# Side-chain replacements in a nanobody against a bacterial cupin

The target was a cupin domain-containing protein from Bacilli, possibly a single domain of a longer chain. Its site combined β-strand surface with neighbouring loops, and the binder was a 121-residue nanobody.

Target sequence: MKKISTANHLGEKNKHVEKVLSLANADVVNIQLKAGEEIPEHDSKRDVVIVIRQGEVKFTVEGNEVHLREGDFLQLNPVEKHSLTAISEIDIVVFQIVAGE

Starting nanobody: QVQLQESGGGLEQPGGSLRLSCATSGVPFSSLQMGWYRQAPGKQRELVATFIKPDKTYYADFVEGRFTISRDNAKNTVYLQMNGLRPEDTAVYYCHAEYRSAPGRPLERYWGQGTQVTVSS

The two are predicted to dock like this:
């Protein structure tokens, strides 16, 4: 059993990206952005599940925009290209899971 | 410490216009990240429009170009110009601010008391 706590780093920086857990078949990443900050377009070979812990964020996935807020989940298939822009200050958790089969 | 006061709501007909104002005090206006939310009866509060950075804005999809957020730094005031009003715009509109008093301090979020906008069907 491991308990992992994440501190807020946005008092000192505009963007914080930290892998907070590495398992054999998954990585867990915490992303914190000040309003207006962005993560540029990229994709992953893994299944991606994103949980919005705090704030408002706009994702663009394969050219389609989706607005997410606190408590929302977003699932991304492998190789779907995506970017995000913080609409307010945000804290999100990203699960990157080795795709099945 | 941060105080927000909305005004400008009221009753309007479809296609009409209203201008909401949110006066701020208590901290430097330039330190506030400001926006507008709304809440209709039985629905969750939802973002309408917000400043992201001094020169960038975000609008929810339902705005469809009808609303404009603006500000007057000399008056420490944020506005929401609402044109082409529809009955589905009926809601209480809230001014919202995010504020951090110093590096390393927690983010503070503030809400106004709300102003009612009613668009008759």
């Amino acid at each position: 059993m491991k308990k992992i706590s994440t501190a807020n780093h946005l008092g000192e920086k505009n963007k914080h990206v930290e892998k907070v857990l590495s398992l054999a078949n998954a990585d867990v990443v915490n992303i914190q952005l000040k309003a207006g900050e962005e993560i540029p377009e990229h994709d992953s070979k893994r299944d991606v599940v994103i949980v919005i812990r705090q704030g408002e964020v706009k994702f663009t996935v394969e050219g389609n925009e989706v607005h997410l807020r606190e408590g929302d989940f977003l699932q991304l298939n492998p190789v779907e290209k995506h970017s995000l822009t913080a609409i307010s200050e945000i804290d999100i958790v990203v699960f990157q899971i080795v795709a099945g089969e | 410490q941060v105080q927000l006061q909305e005004s400008g709501g009221g009753l309007e007909q479809p296609g009409g216009s209203l201008r909401l104002s949110c006066a701020t005090s208590g901290v430097p206006f330039s330190s506030l990240q400001m926006g507008w939310y709304r809440q209709a009866p039985g629905k969750q509060r939802e973002l309408v429009a917000t400043f992201i950075k001094p020169d960038k804005t975000y609008y929810a999809d339902f705005v469809e170009g009808r609303f404009t957020i603006s500000r007057d730094n000399a008056k420490n005031t944020v506005y929401l110009q609402m044109n082409g009003l529809r009955p589905e715009d009926t809601a209480v509109y809230y001014c919202h601010a995010e504020y951090r008093s110093a590096p390393g301090r927690p983010l503070e979020r503030y809400w106004g008391q709300g102003t009612q906008v009613t668009v008759s069907s």

Numbering runs sequentially along each chain, without an antibody scheme. All structures and binding effects here were computed, not measured, and may be mistaken.

At the start, the nanobody's CDR2 lay against target Gly36 and Ile87, CDR3 reached Leu10, Gly11 and Glu89, and the framework met Glu56, His67 and Arg69. Each variant was built on the current lead, the best design up to that point.

## p.Pro103Lys

Binder Pro103, in CDR3, only grazed target Gly11. Compared with the starting design, the variant showed a predicted gain in affinity and became the current lead. Lysine merely brushed target Gly11 and Glu12, so contacts explained little; a looser backbone or attraction to the glutamate may have helped.

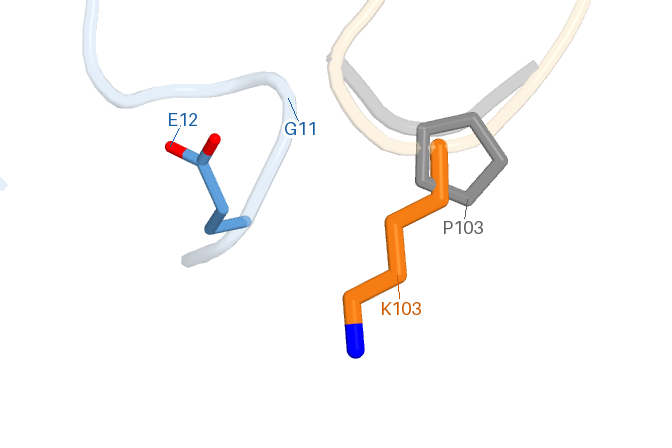
p.Pro103Lys beside target Gly11 and Glu12, with the old side chain gray, the new one orange and target residues blue. These views use one predicted model apiece and draw its polar contacts as dashes; the text counts only contacts that most of the models share.

## p.Gly104Ala

Binder Gly104 made a backbone-to-backbone hydrogen bond with target Gly11. With alanine there, the modelled complex was far less stable. No reliable pose emerged, suggesting that even a methyl group crowded the target or disfavored the turn.

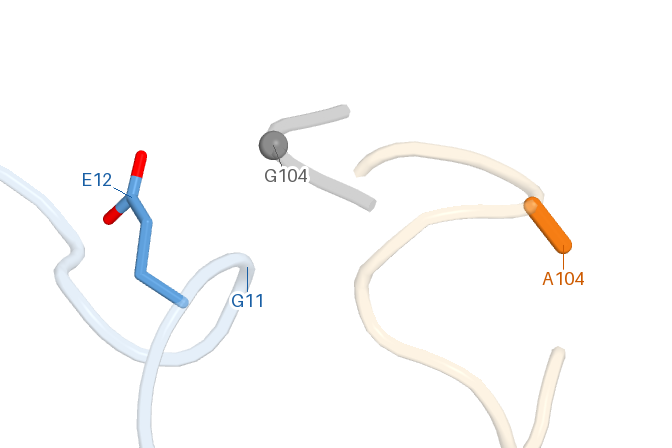
p.Gly104Ala overlaid on the lead's pose, near target Gly11 and Glu12.

## p.Gly104Gln

The same binder glycine, bonded to target Gly11, was replaced with a longer, polar residue. We expected much weaker binding than the current lead's. This variant could not be placed confidently either. Two such different side chains faring alike pointed to a need for glycine's compactness or backbone freedom.

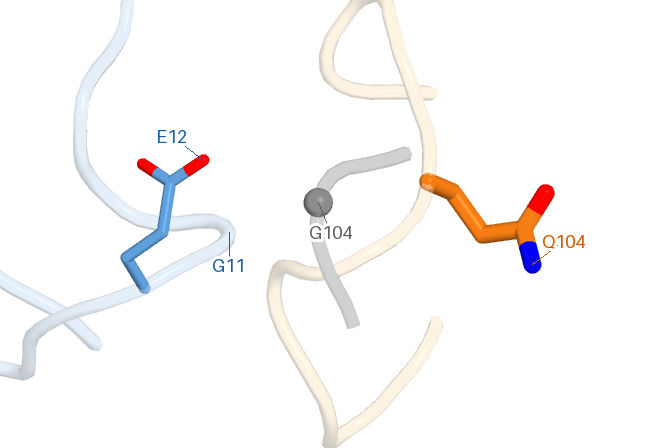
p.Gly104Gln overlaid on the lead's pose, near target Gly11 and Glu12.

## p.Thr50Ile/p.Arg100Thr/p.Arg109Lys

Binder Thr50 skimmed target Ile87. Arg100 rested on target Leu10 and Gly11 and formed a salt bridge with Glu89, while Arg109 lay against target Gln54 and hydrogen-bonded to the Glu89 backbone. The predicted binding outlook was strongly negative, with no dependable pose. Removing the salt bridge was a plausible cause, but no replacement was tested alone.

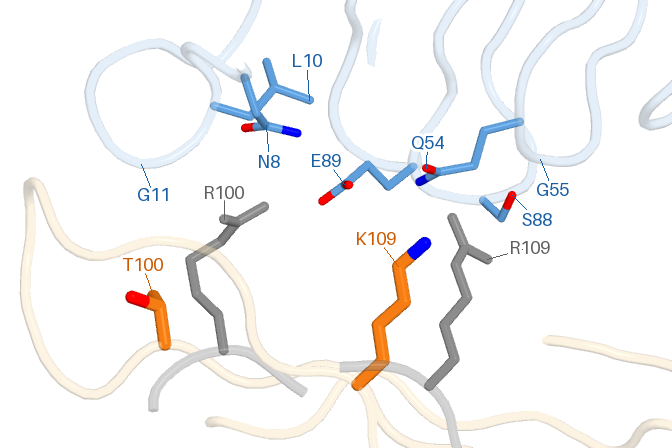
p.Arg100Thr and p.Arg109Lys with target Leu10, Gly11, Gln54 and Glu89.

## p.Ile52Phe/p.Ser101Glu/p.Leu107Phe

Binder Ile52 contacted target Gly36 and Ile87, Ser101 had no steady partner, and Leu107 leaned on target Glu89. Predicted affinity rose, and all three replacements were carried forward.

Phe52 covered target Thr85 and Ile87 and bonded backbone to backbone with Gly36. Glu101 hydrogen-bonded to target Asn14, and Phe107 spread across target Asn8, Leu10, Gln54 and Glu89. The pose shifted: binder Lys53 gained a salt bridge to target Glu38, while binder Tyr37 lost its hydrogen bond to target Glu56. Broader packing may have helped, though the credit could not be divided.

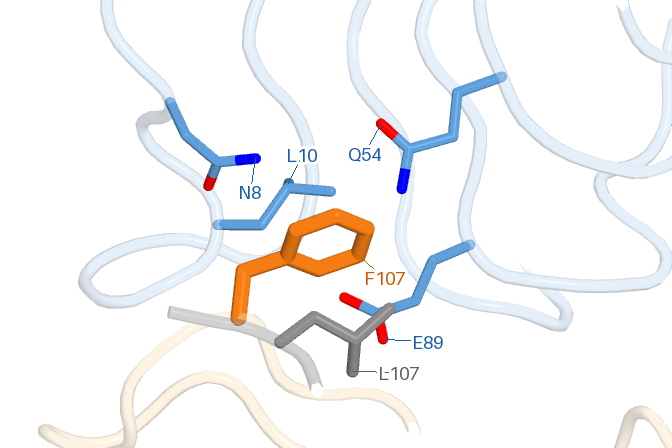
p.Leu107Phe with target Asn8, Leu10, Gln54 and Glu89.

## p.Ala102Ser

Binder Ala102 nestled against target Glu12, Lys13 and Asn14, its backbone hydrogen-bonded to Asn14. With serine, the computed complex was less stable. Serine added hydrogen bonds to target Asn14 and the backbones of Leu10 and Lys13, but these perhaps failed to repay the cost of stripping water from a hydroxyl in a snug space.

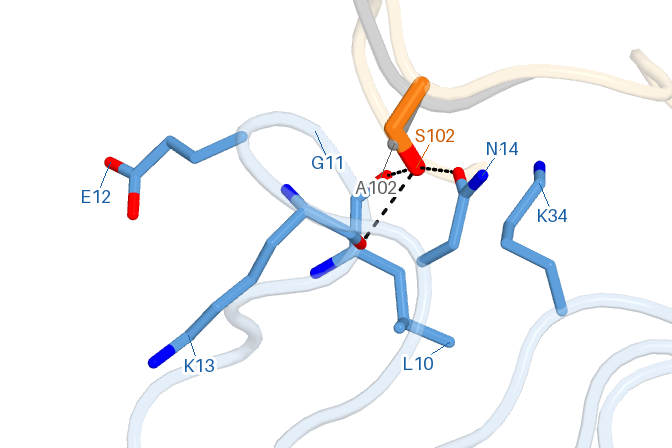
p.Ala102Ser with target Leu10 through Asn14 and Lys34.

## p.Glu108Leu

Binder Glu108 had only marginal contact with target Glu89. We expected binding on par with the current lead's, and the lead was kept. Leucine stayed equally peripheral, apparently finding no surface to bury.

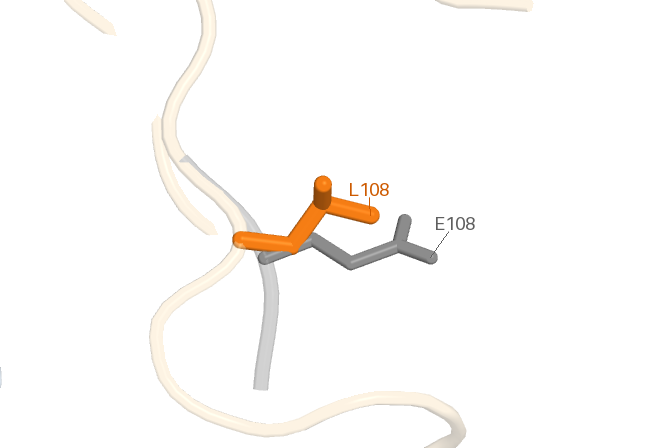
p.Glu108Leu, with no target residue close enough to draw.

## p.Tyr58Arg

Binder Tyr58, in CDR2, packed against target His67 and Ile87. The predicted outlook for binding was very poor, and no convincing pose was found. A flexible, charged side chain was probably a poor substitute for an aromatic face on these residues.

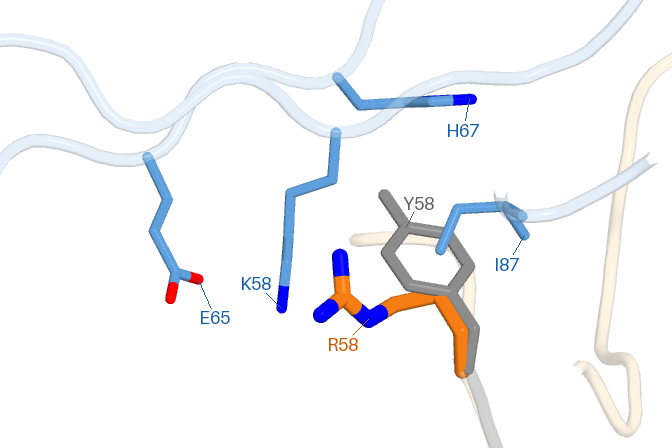
p.Tyr58Arg overlaid on the lead's pose, near target Lys58, Glu65, His67 and Ile87.

## p.Glu108Gln

Binder Glu108, at the fringe of target Glu89, was exchanged for its neutral amide. Predicted affinity was essentially unchanged, and the replacement was not retained. Glutamine made no steady target contact, suggesting that this charge mattered little in this lead.

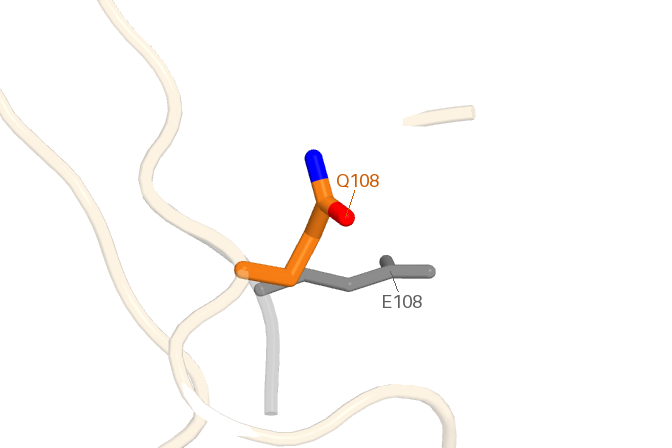
p.Glu108Gln, with no target residue within drawing range.

## p.Glu98Gln/p.Ala102Asn/p.Phe107Gly

Binder Glu98 lay on target Ser88 and Glu89, bonding to the latter's backbone despite their like charges. Ala102 sat against target Glu12 to Asn14, and Phe107 spanned target Asn8, Leu10, Gln54 and Glu89. The modelled complex became far less stable.

Gln98 hydrogen-bonded to target Glu89, but Gly107 hardly reached it. Asn102 instead engaged target Lys34 and the Leu10 backbone, and binder Glu101 lost its bond to target Asn14. Disturbed loop contacts may have outweighed any relief of repulsion, though no one replacement could be blamed.

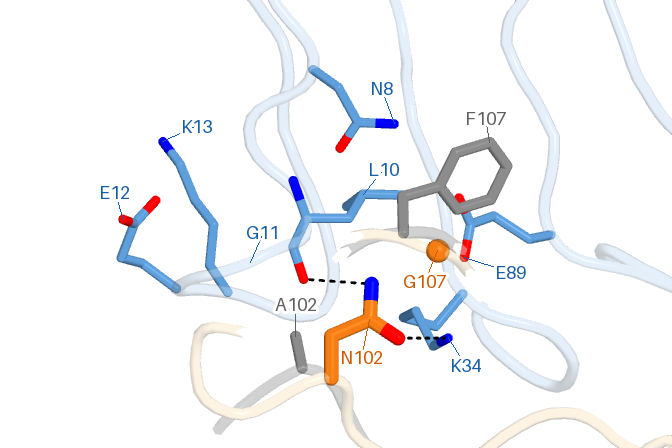
p.Ala102Asn and p.Phe107Gly with target Leu10 through Lys13, Lys34 and Glu89.

## p.Ala102Tyr

Binder Ala102, tucked against target Glu12 to Asn14, was given an aromatic ring. We expected binding far weaker than the current lead's. Tyrosine contacted target Gly11 through Asn14 and kept the backbone bond, but binder Glu101 lost its bond to Asn14. The extra bulk probably disturbed the fit between the loops.

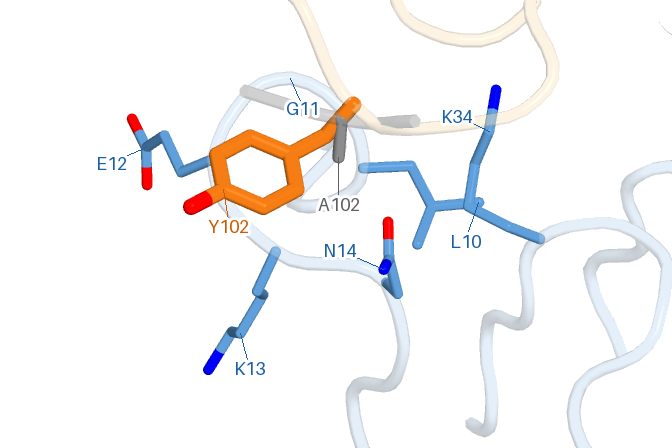
p.Ala102Tyr with target Leu10 through Asn14 and Lys34.

## p.Arg105Glu/p.Glu108Asp/p.Arg109Phe

Binder Arg105 had no steady partner, Glu108 grazed target Glu89, and Arg109 hydrogen-bonded to that residue's backbone. The computed binding outlook was sharply negative, without a trustworthy pose. Losing that bond, or making CDR3 more negative near target glutamates, could have been responsible; the effects were not separated.

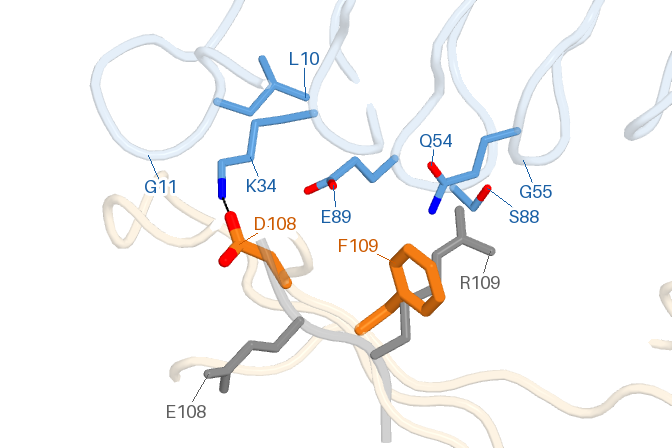
p.Glu108Asp and p.Arg109Phe with target Leu10, Gln54, Ser88 and Glu89.

## p.Phe107Ala

Binder Phe107 contacted target Asn8, Leu10, Gln54 and Glu89. The variant showed a predicted gain in affinity and became the current lead. Alanine kept only the packing on target Leu10, so contacts alone did not explain the gain. Perhaps the ring had fitted awkwardly among polar neighbours. Evidently it had not been necessary, despite arriving in an improved variant.

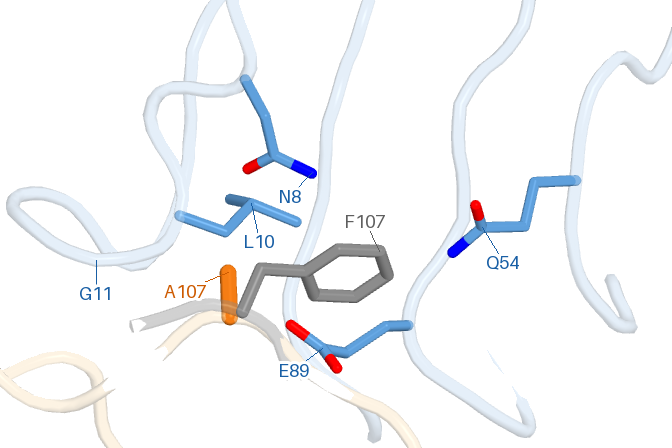
p.Phe107Ala with target Asn8, Leu10, Gly11, Gln54 and Glu89.

## p.Phe52His

Binder Phe52 covered target Thr85 and Ile87, with a backbone bond to Gly36. With histidine, the predicted complex was much less stable. The backbone bond and Ile87 contact survived, but Thr85 packing was lost, as was binder Glu98's packing on target Ser88. Hydrogen bonds from binder Tyr37 and Tyr58 to target Glu56 and His67, respectively, did not compensate. The patch seemed to prefer a larger, less polar ring.

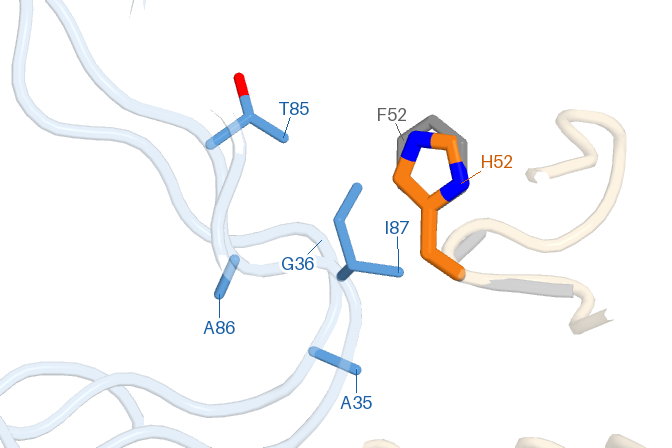
p.Phe52His with target Ala35, Gly36, Thr85, Ala86 and Ile87.

## p.Glu108Gln with Ala107

Binder Glu108 still only brushed target Glu89, but now followed an alanine. We expected far weaker binding than the current lead's. Glutamine again had no steady contact, yet the pose moved. Framework hydrogen bonds to target Glu56 and Arg69 appeared, while binder Lys53 lost its salt bridge to target Glu38 and binder Glu98 its packing on target Glu89. The effect was presumably indirect, showing that a neutral result need not transfer between backgrounds.

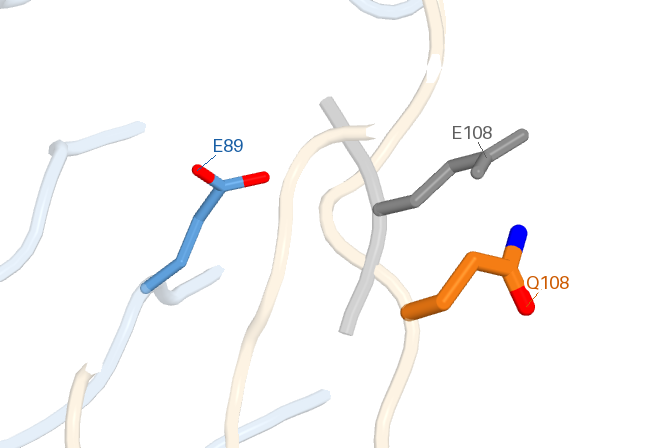
p.Glu108Gln beside target Glu89.

## p.Ala102Lys

Binder Ala102 now rested on target Gly11, Glu12 and Lys13, still backbone-bonded to Asn14. The predicted outlook for binding was strongly unfavorable, and the pose could not be established. Lysine was probably too long for this spot, and target Lys13 and Lys34 may have repelled it.

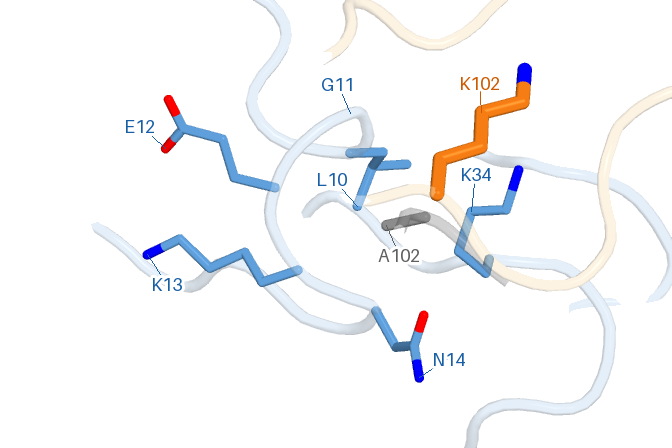
p.Ala102Lys with target Leu10 through Asn14 and Lys34.

## What the predictions favored

The best design carried p.Ile52Phe/p.Ser101Glu/p.Pro103Lys/p.Leu107Ala. It was predicted to bind far better than the start, with moderate confidence in its interface.

Final nanobody: QVQLQESGGGLEQPGGSLRLSCATSGVPFSSLQMGWYRQAPGKQRELVATFFKPDKTYYADFVEGRFTISRDNAKNTVYLQMNGLRPEDTAVYYCHAEYREAKGRPAERYWGQGTQVTVSS

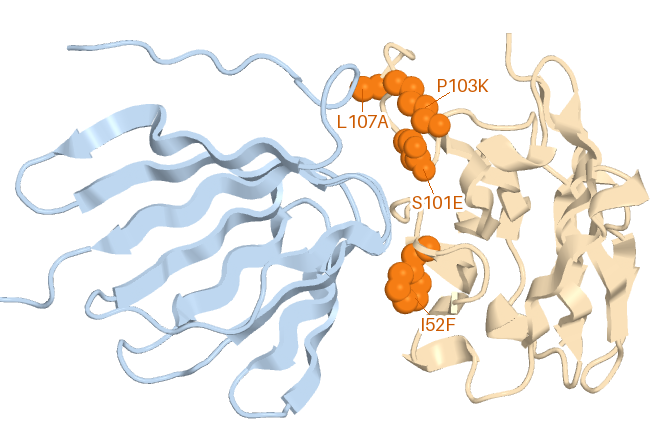
The final complex, with the target pale blue, the binder pale orange and side chains that differ from the start as orange spheres.

The predictions favored aromatic packing from CDR2: Phe52 on target Thr85 and Ile87, and Tyr58 on target His67 and Ile87. Beside them, binder Lys53 paired with target Glu38. In CDR3 they favored small residues along the target's Leu10 to Asn14 loop, with Ala102 and Gly104 making backbone hydrogen bonds and Ala107 resting on Leu10. Binder Glu98 held target Ser88 and Glu89, though it was never replaced alone.

The models argued against enlarging binder positions 102 or 104, placing histidine at 52 or arginine at 58, and neutralizing Glu108 to glutamine once Ala107 was present. Replacing the CDR3 arginines also looked risky, although that evidence came only from combined variants.